Scientist: The target is a dual specificity protein phosphatase from Myxococcus.

Target sequence: MMQAPGREEAEVLLLDGTRLPGGFAVEFQWLTARLAMGGMIGTAANVGVLEAARITHVINLQEEFDDTALLKDTGLVLRWLAVPDSLEPFPAEALGEALRFYRQALERSEHRVYVHCMAGKNRSPLFVYALLRAEGWTEEGAVEVIRRASPAALLRRGALEAVEHLLPRLVEGRGTEAVSRCD

Starting binder: SLEELIVEAIVKYVLEILSIQGFEITDDIRKAALKLAKKFVKKYQVKTQKGFNKAAHDVYYEVWKRFRR

Colleague: All the structures and outcomes here are computational predictions, with no experimental confirmation.

Scientist: What does Lys54Arg do in the binder's third helix?

Colleague: Predicted binding is essentially unchanged. Neither side chain keeps in contact with the target, so exchanging one positive charge for another probably matters little. The starting design remains the baseline.

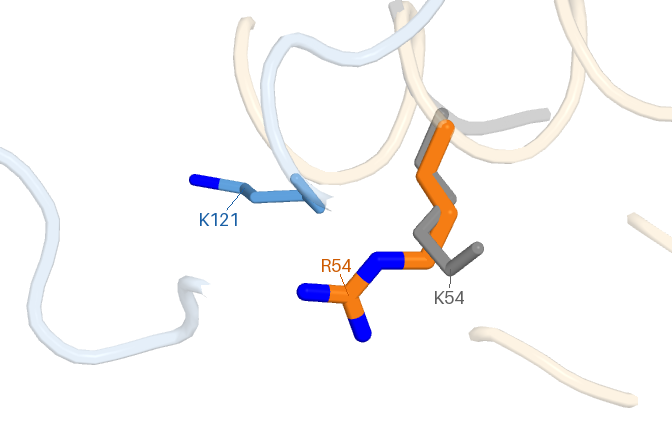
Binder substitution Lys54Arg near target Lys121, with the old side chain gray, the new one orange and target residues blue. Here and below, any dashes link polar atoms that lie close in one sampled model; the text follows the consensus of the predictions, so the two can differ.

Scientist: And Gln49Leu/Tyr61Gln, in the same helix?

Colleague: That design is less likely to bind, by the model. Gln49 lies against target Thr18 and Ala25, and its backbone hydrogen-bonds to target Asp16; leucine touches target Pro21 instead. Gln61 keeps tyrosine's contact with target Met118 but loses Glu64. The two effects can't be separated, and neither substitution is kept.

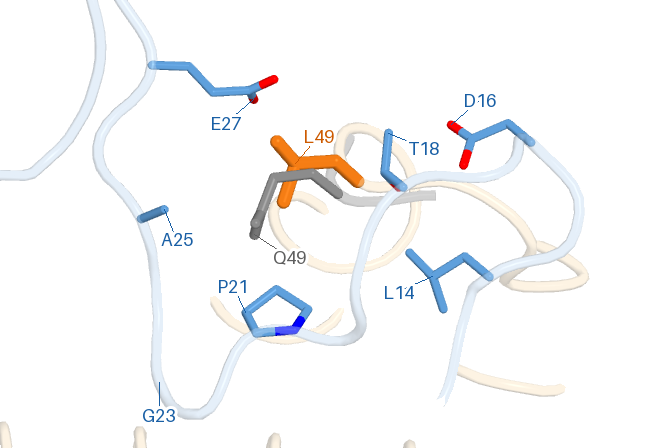
Gln49Leu, with target residues including Asp16, Thr18, Pro21 and Ala25.

Scientist: What about Leu5Tyr, in the first helix?

Colleague: Predicted binding is reduced. Leucine rests against target Ala10 and Val12, whereas tyrosine only grazes target Leu20. The binder moves, and its Ile6 and Ala9 lose Leu20. The ring may be too bulky here.

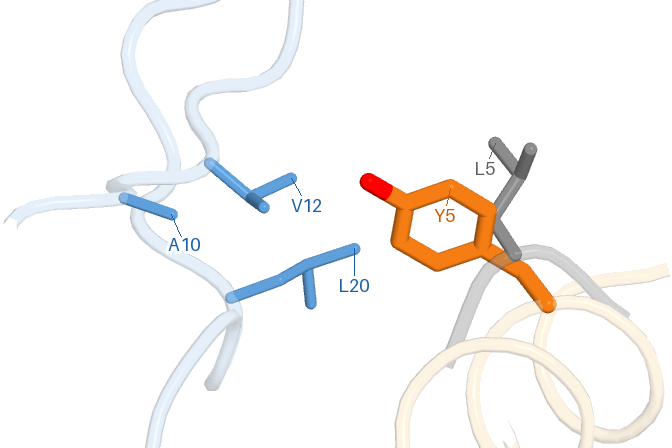
Leu5Tyr, with target Ala10, Val12 and Leu20.

Scientist: How does His57Phe fare in the third helix?

Colleague: It gives a predicted loss. Histidine touches target Phe24 and Met118; phenylalanine keeps Met118 but trades Phe24 for Ala119. Binder Gln49 and Asn53 also lose their contacts with target Ala25, suggesting that the larger, nonpolar ring disturbs how this helix sits.

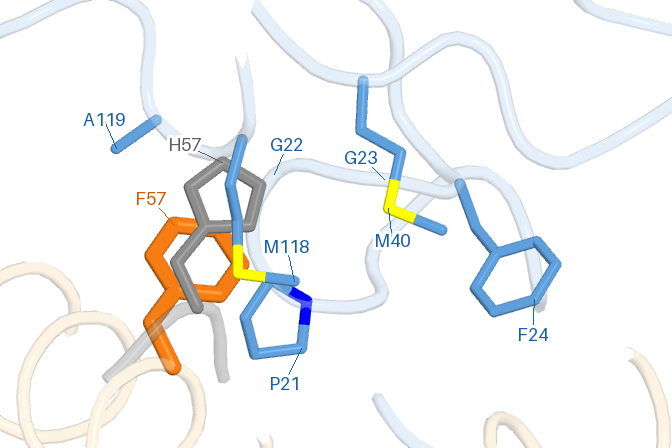
His57Phe, with target residues including Phe24, Met118 and Ala119.

Scientist: And Asn53Trp, one turn earlier?

Colleague: The model makes binding less likely. Asparagine touches target Phe24 and hydrogen-bonds to the backbone of Ala25. Tryptophan keeps Phe24 and reaches Leu20 but loses that bond. The binder shifts, gaining polar contacts with target Glu63 while its Leu5 and Ile6 lose their hydrophobic partners. A small polar side chain seems better suited to this exposed backbone.

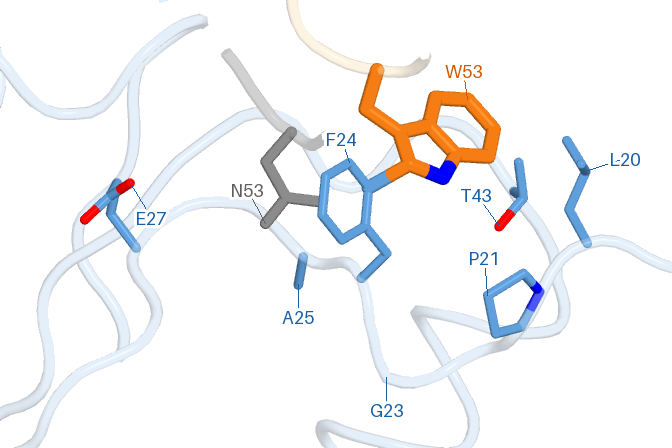
Asn53Trp, with target residues including Leu20, Phe24 and Ala25.

Scientist: What happens with Gln49Phe?

Colleague: Predicted binding is reduced. The backbone bond to target Asp16 and the contact with Thr18 survive, but the ring touches Glu27 instead of Ala25. Binder Lys50 loses its salt bridge to Glu27, and binder Asn53 its bond to Ala25, so the ring may disrupt neighbouring polar contacts.

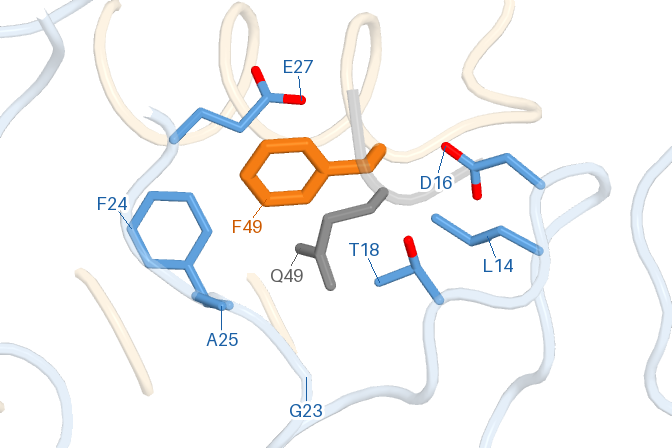
Gln49Phe, with target residues including Asp16, Thr18, Ala25 and Glu27.

Scientist: And Thr48Asn, in the loop before that helix?

Colleague: The result is a predicted loss. Threonine sits against target Asp16, while asparagine just brushes Leu14 and Thr18. The backbone hydrogen bond between binder Lys47 and target Leu15 also disappears. Threonine's branched side chain may help hold the loop's shape.

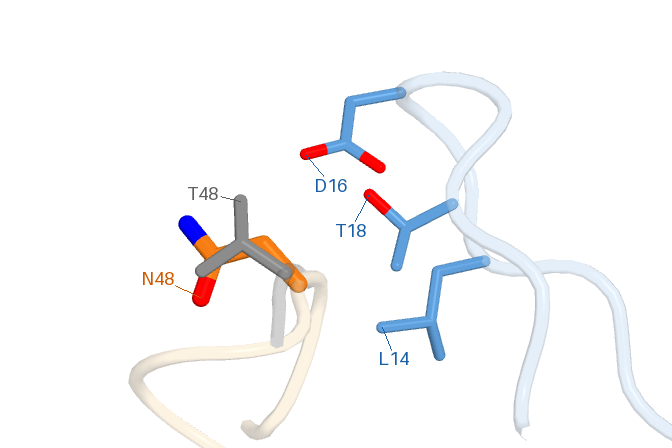
Thr48Asn, with target Leu14, Asp16 and Thr18.

Scientist: What about Gln49His/Trp64His?

Colleague: That design is far less likely to bind, by the model. In the baseline, Gln49 meets target Asp16, Thr18 and Ala25, while Trp64 lies against target Glu63 and Glu64. The variant can't be placed reliably, so its contacts explain nothing. Altering both ends of the third helix may be costly, but neither substitution can be blamed alone.

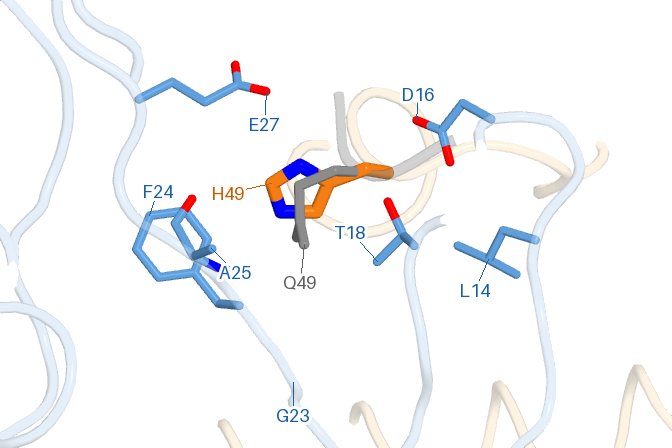
Gln49His, with target residues including Asp16, Thr18 and Ala25.

Scientist: And Tyr13Ile/Tyr61Arg?

Colleague: It brings a large predicted gain and becomes the baseline. Ile13, in the first helix, keeps tyrosine's contacts with target Phe24 and Thr43. Arg61 retains target Met118 but loses Glu64, with no salt bridge appearing. Elsewhere, binder Ile17 now reaches target Phe24 and Gly42, and binder Ile20 reaches target Leu70. A smaller residue at 13 may let the helix settle closer, although the credit belongs to the pair.

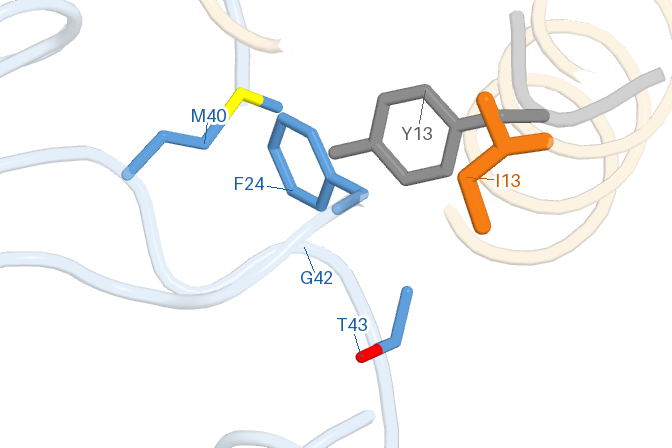
Tyr13Ile, with target Phe24, Met40, Gly42 and Thr43.

Scientist: On that baseline, what does Gln49Tyr do?

Colleague: Predicted binding is greatly reduced. Gln49 here hydrogen-bonds to target Asp16 and the backbone of Gly23. Tyrosine loses both bonds, instead touching Pro21 and Ala25 and bonding to Ala25's backbone. Binder Ile13 also loses target Thr43, and binder His57 loses target Met40. Glutamine's slim, flexible shape may matter as much as its polarity.

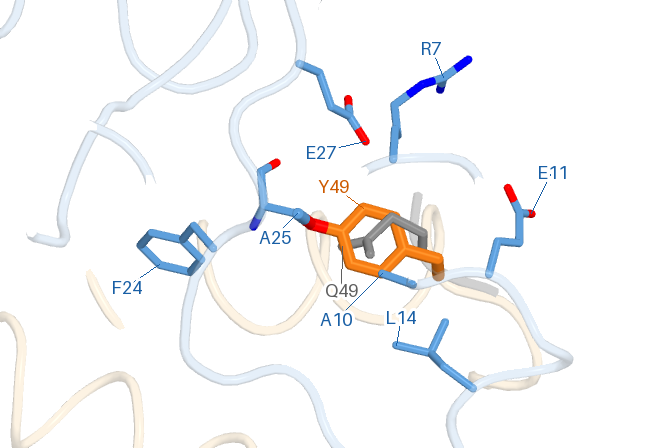
Gln49Tyr, with target residues including Leu14, Phe24, Ala25 and Glu27.

Scientist: How about Phe52Glu, also in the third helix?

Colleague: There is a large predicted loss. Phenylalanine nestles against target Leu20, Gly23 and Phe24. Glutamate keeps only Gly23 of these and forms a salt bridge with target Arg19, while the binder shifts. An ion pair apparently cannot make up for covering this hydrophobic patch.

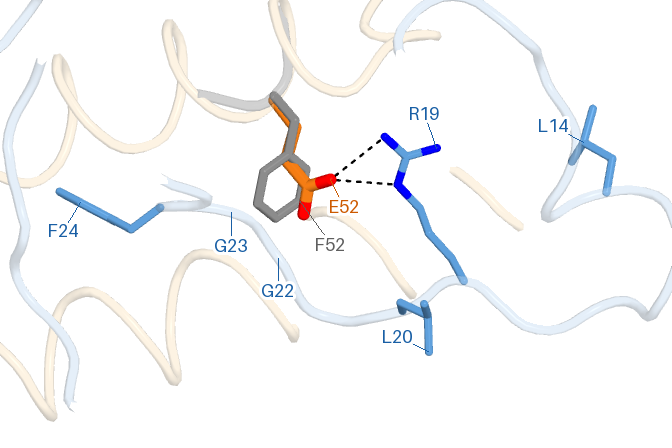
Phe52Glu, with target residues including Arg19, Leu20, Gly23 and Phe24.

Scientist: And Ile17Met, in the first helix?

Colleague: Predicted binding is improved, and this design becomes the baseline. Methionine keeps isoleucine's contacts with target Phe24, Gly42 and Phe65 and adds Met40. Its longer, unbranched chain probably reaches further into this nonpolar patch. Binder Gln21 also gains contact with target Asp66, and binder His57 gains a hydrogen bond to the backbone of target Met118.

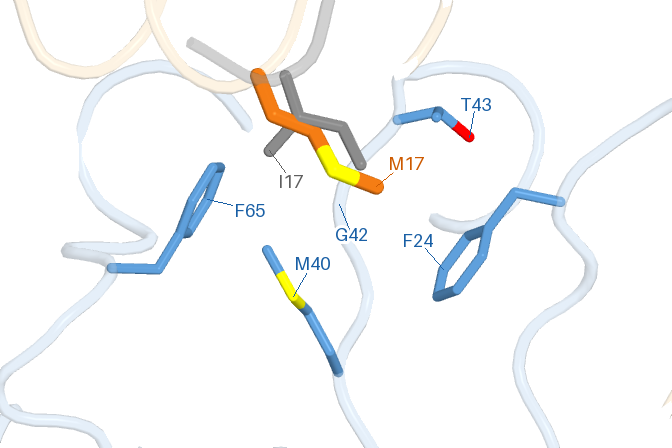
Ile17Met, with target Phe24, Met40, Gly42, Thr43 and Phe65.

Scientist: What comes of Leu2Arg/His57Phe?

Colleague: Binding becomes less likely, by the model. Leu2, at the start of the first helix, touches target Val12, Leu14 and Leu20; arginine exchanges these for a hydrogen bond to Leu14's backbone. Phe57 keeps histidine's packing and adds target Ala119, but cannot donate the bond to Met118. His57Phe alone was unfavorable on the starting design, but its share here is unknown.

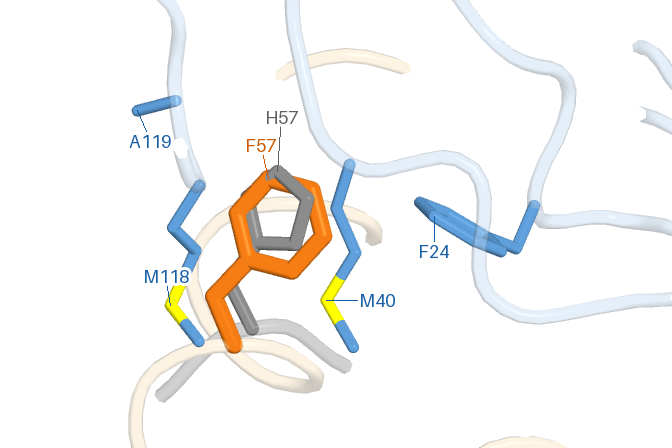
His57Phe, with target Phe24, Met40, Met118 and Ala119.

Scientist: What does Gln49Phe do on this baseline?

Colleague: Again it is a predicted loss. Glutamine bonds to the backbone of target Gly23 and touches Ala25. Phenylalanine finds no lasting partner, and the binder repositions. That fits a preference for a slender polar side chain here.

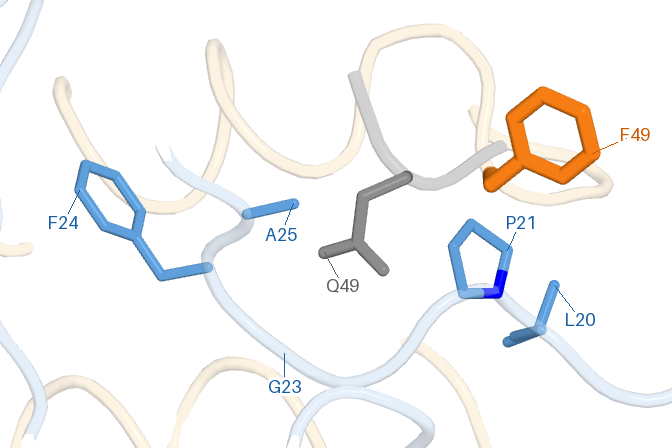
Gln49Phe, with target residues including Pro21, Gly23 and Ala25.

Scientist: And Ile13Val?

Colleague: Predicted binding stays about level. Valine touches target Phe24 as isoleucine does, and binder Glu16 picks up target Thr43. Either branched hydrophobic residue seems sufficient, and the baseline keeps isoleucine.

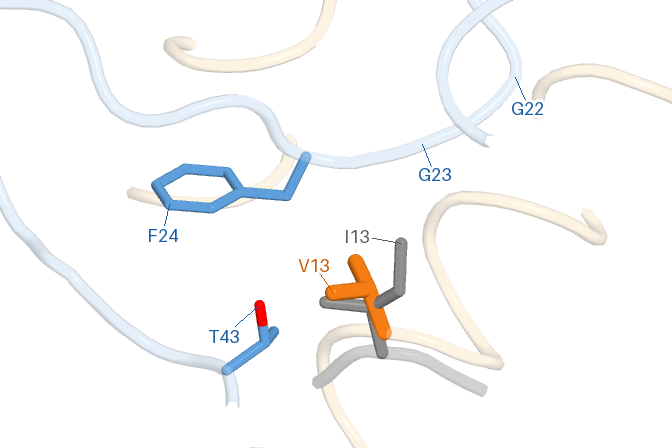
Ile13Val, with target Gly22, Gly23, Phe24 and Thr43.

Scientist: Which design comes out best overall?

Colleague: The one carrying Tyr13Ile/Ile17Met/Tyr61Arg. By the model, it is far more likely to bind than the starting design, and its interface is confidently predicted.

Final binder: SLEELIVEAIVKIVLEMLSIQGFEITDDIRKAALKLAKKFVKKYQVKTQKGFNKAAHDVYREVWKRFRR

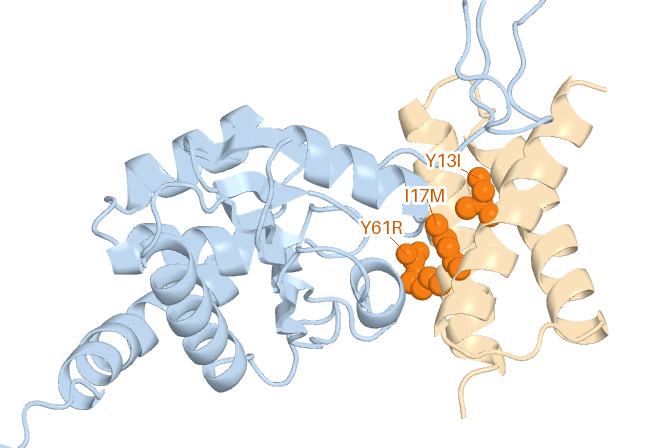
The final complex, with the target pale blue, the binder pale orange and side chains that differ from the start as orange spheres.

Scientist: So what does this target want from a binder?

Colleague: The predictions favor hydrophobic coverage of its loops, centred on target Phe24. That means isoleucine or valine at binder position 13, methionine at 17 and phenylalanine at 52. Binder Leu2, Leu5 and Ile6 cover the patch around target Val12 and Leu20.

They also favor modestly sized polar side chains that bond to the target's backbone: binder Gln49 to Gly23, Asn53 to Ala25 and His57 to Met118. Binder Ile20, Gln21, Tyr60 and Trp64 meet the stretch from target Glu63 to Leu70, though none is varied alone. Arg61 is favored only as part of a pair, and position 54 accepts lysine or arginine.

On these predictions, avoid bulky rings at binder positions 5, 49 and 53, phenylalanine at 57, asparagine at 48, and a charge in place of Phe52.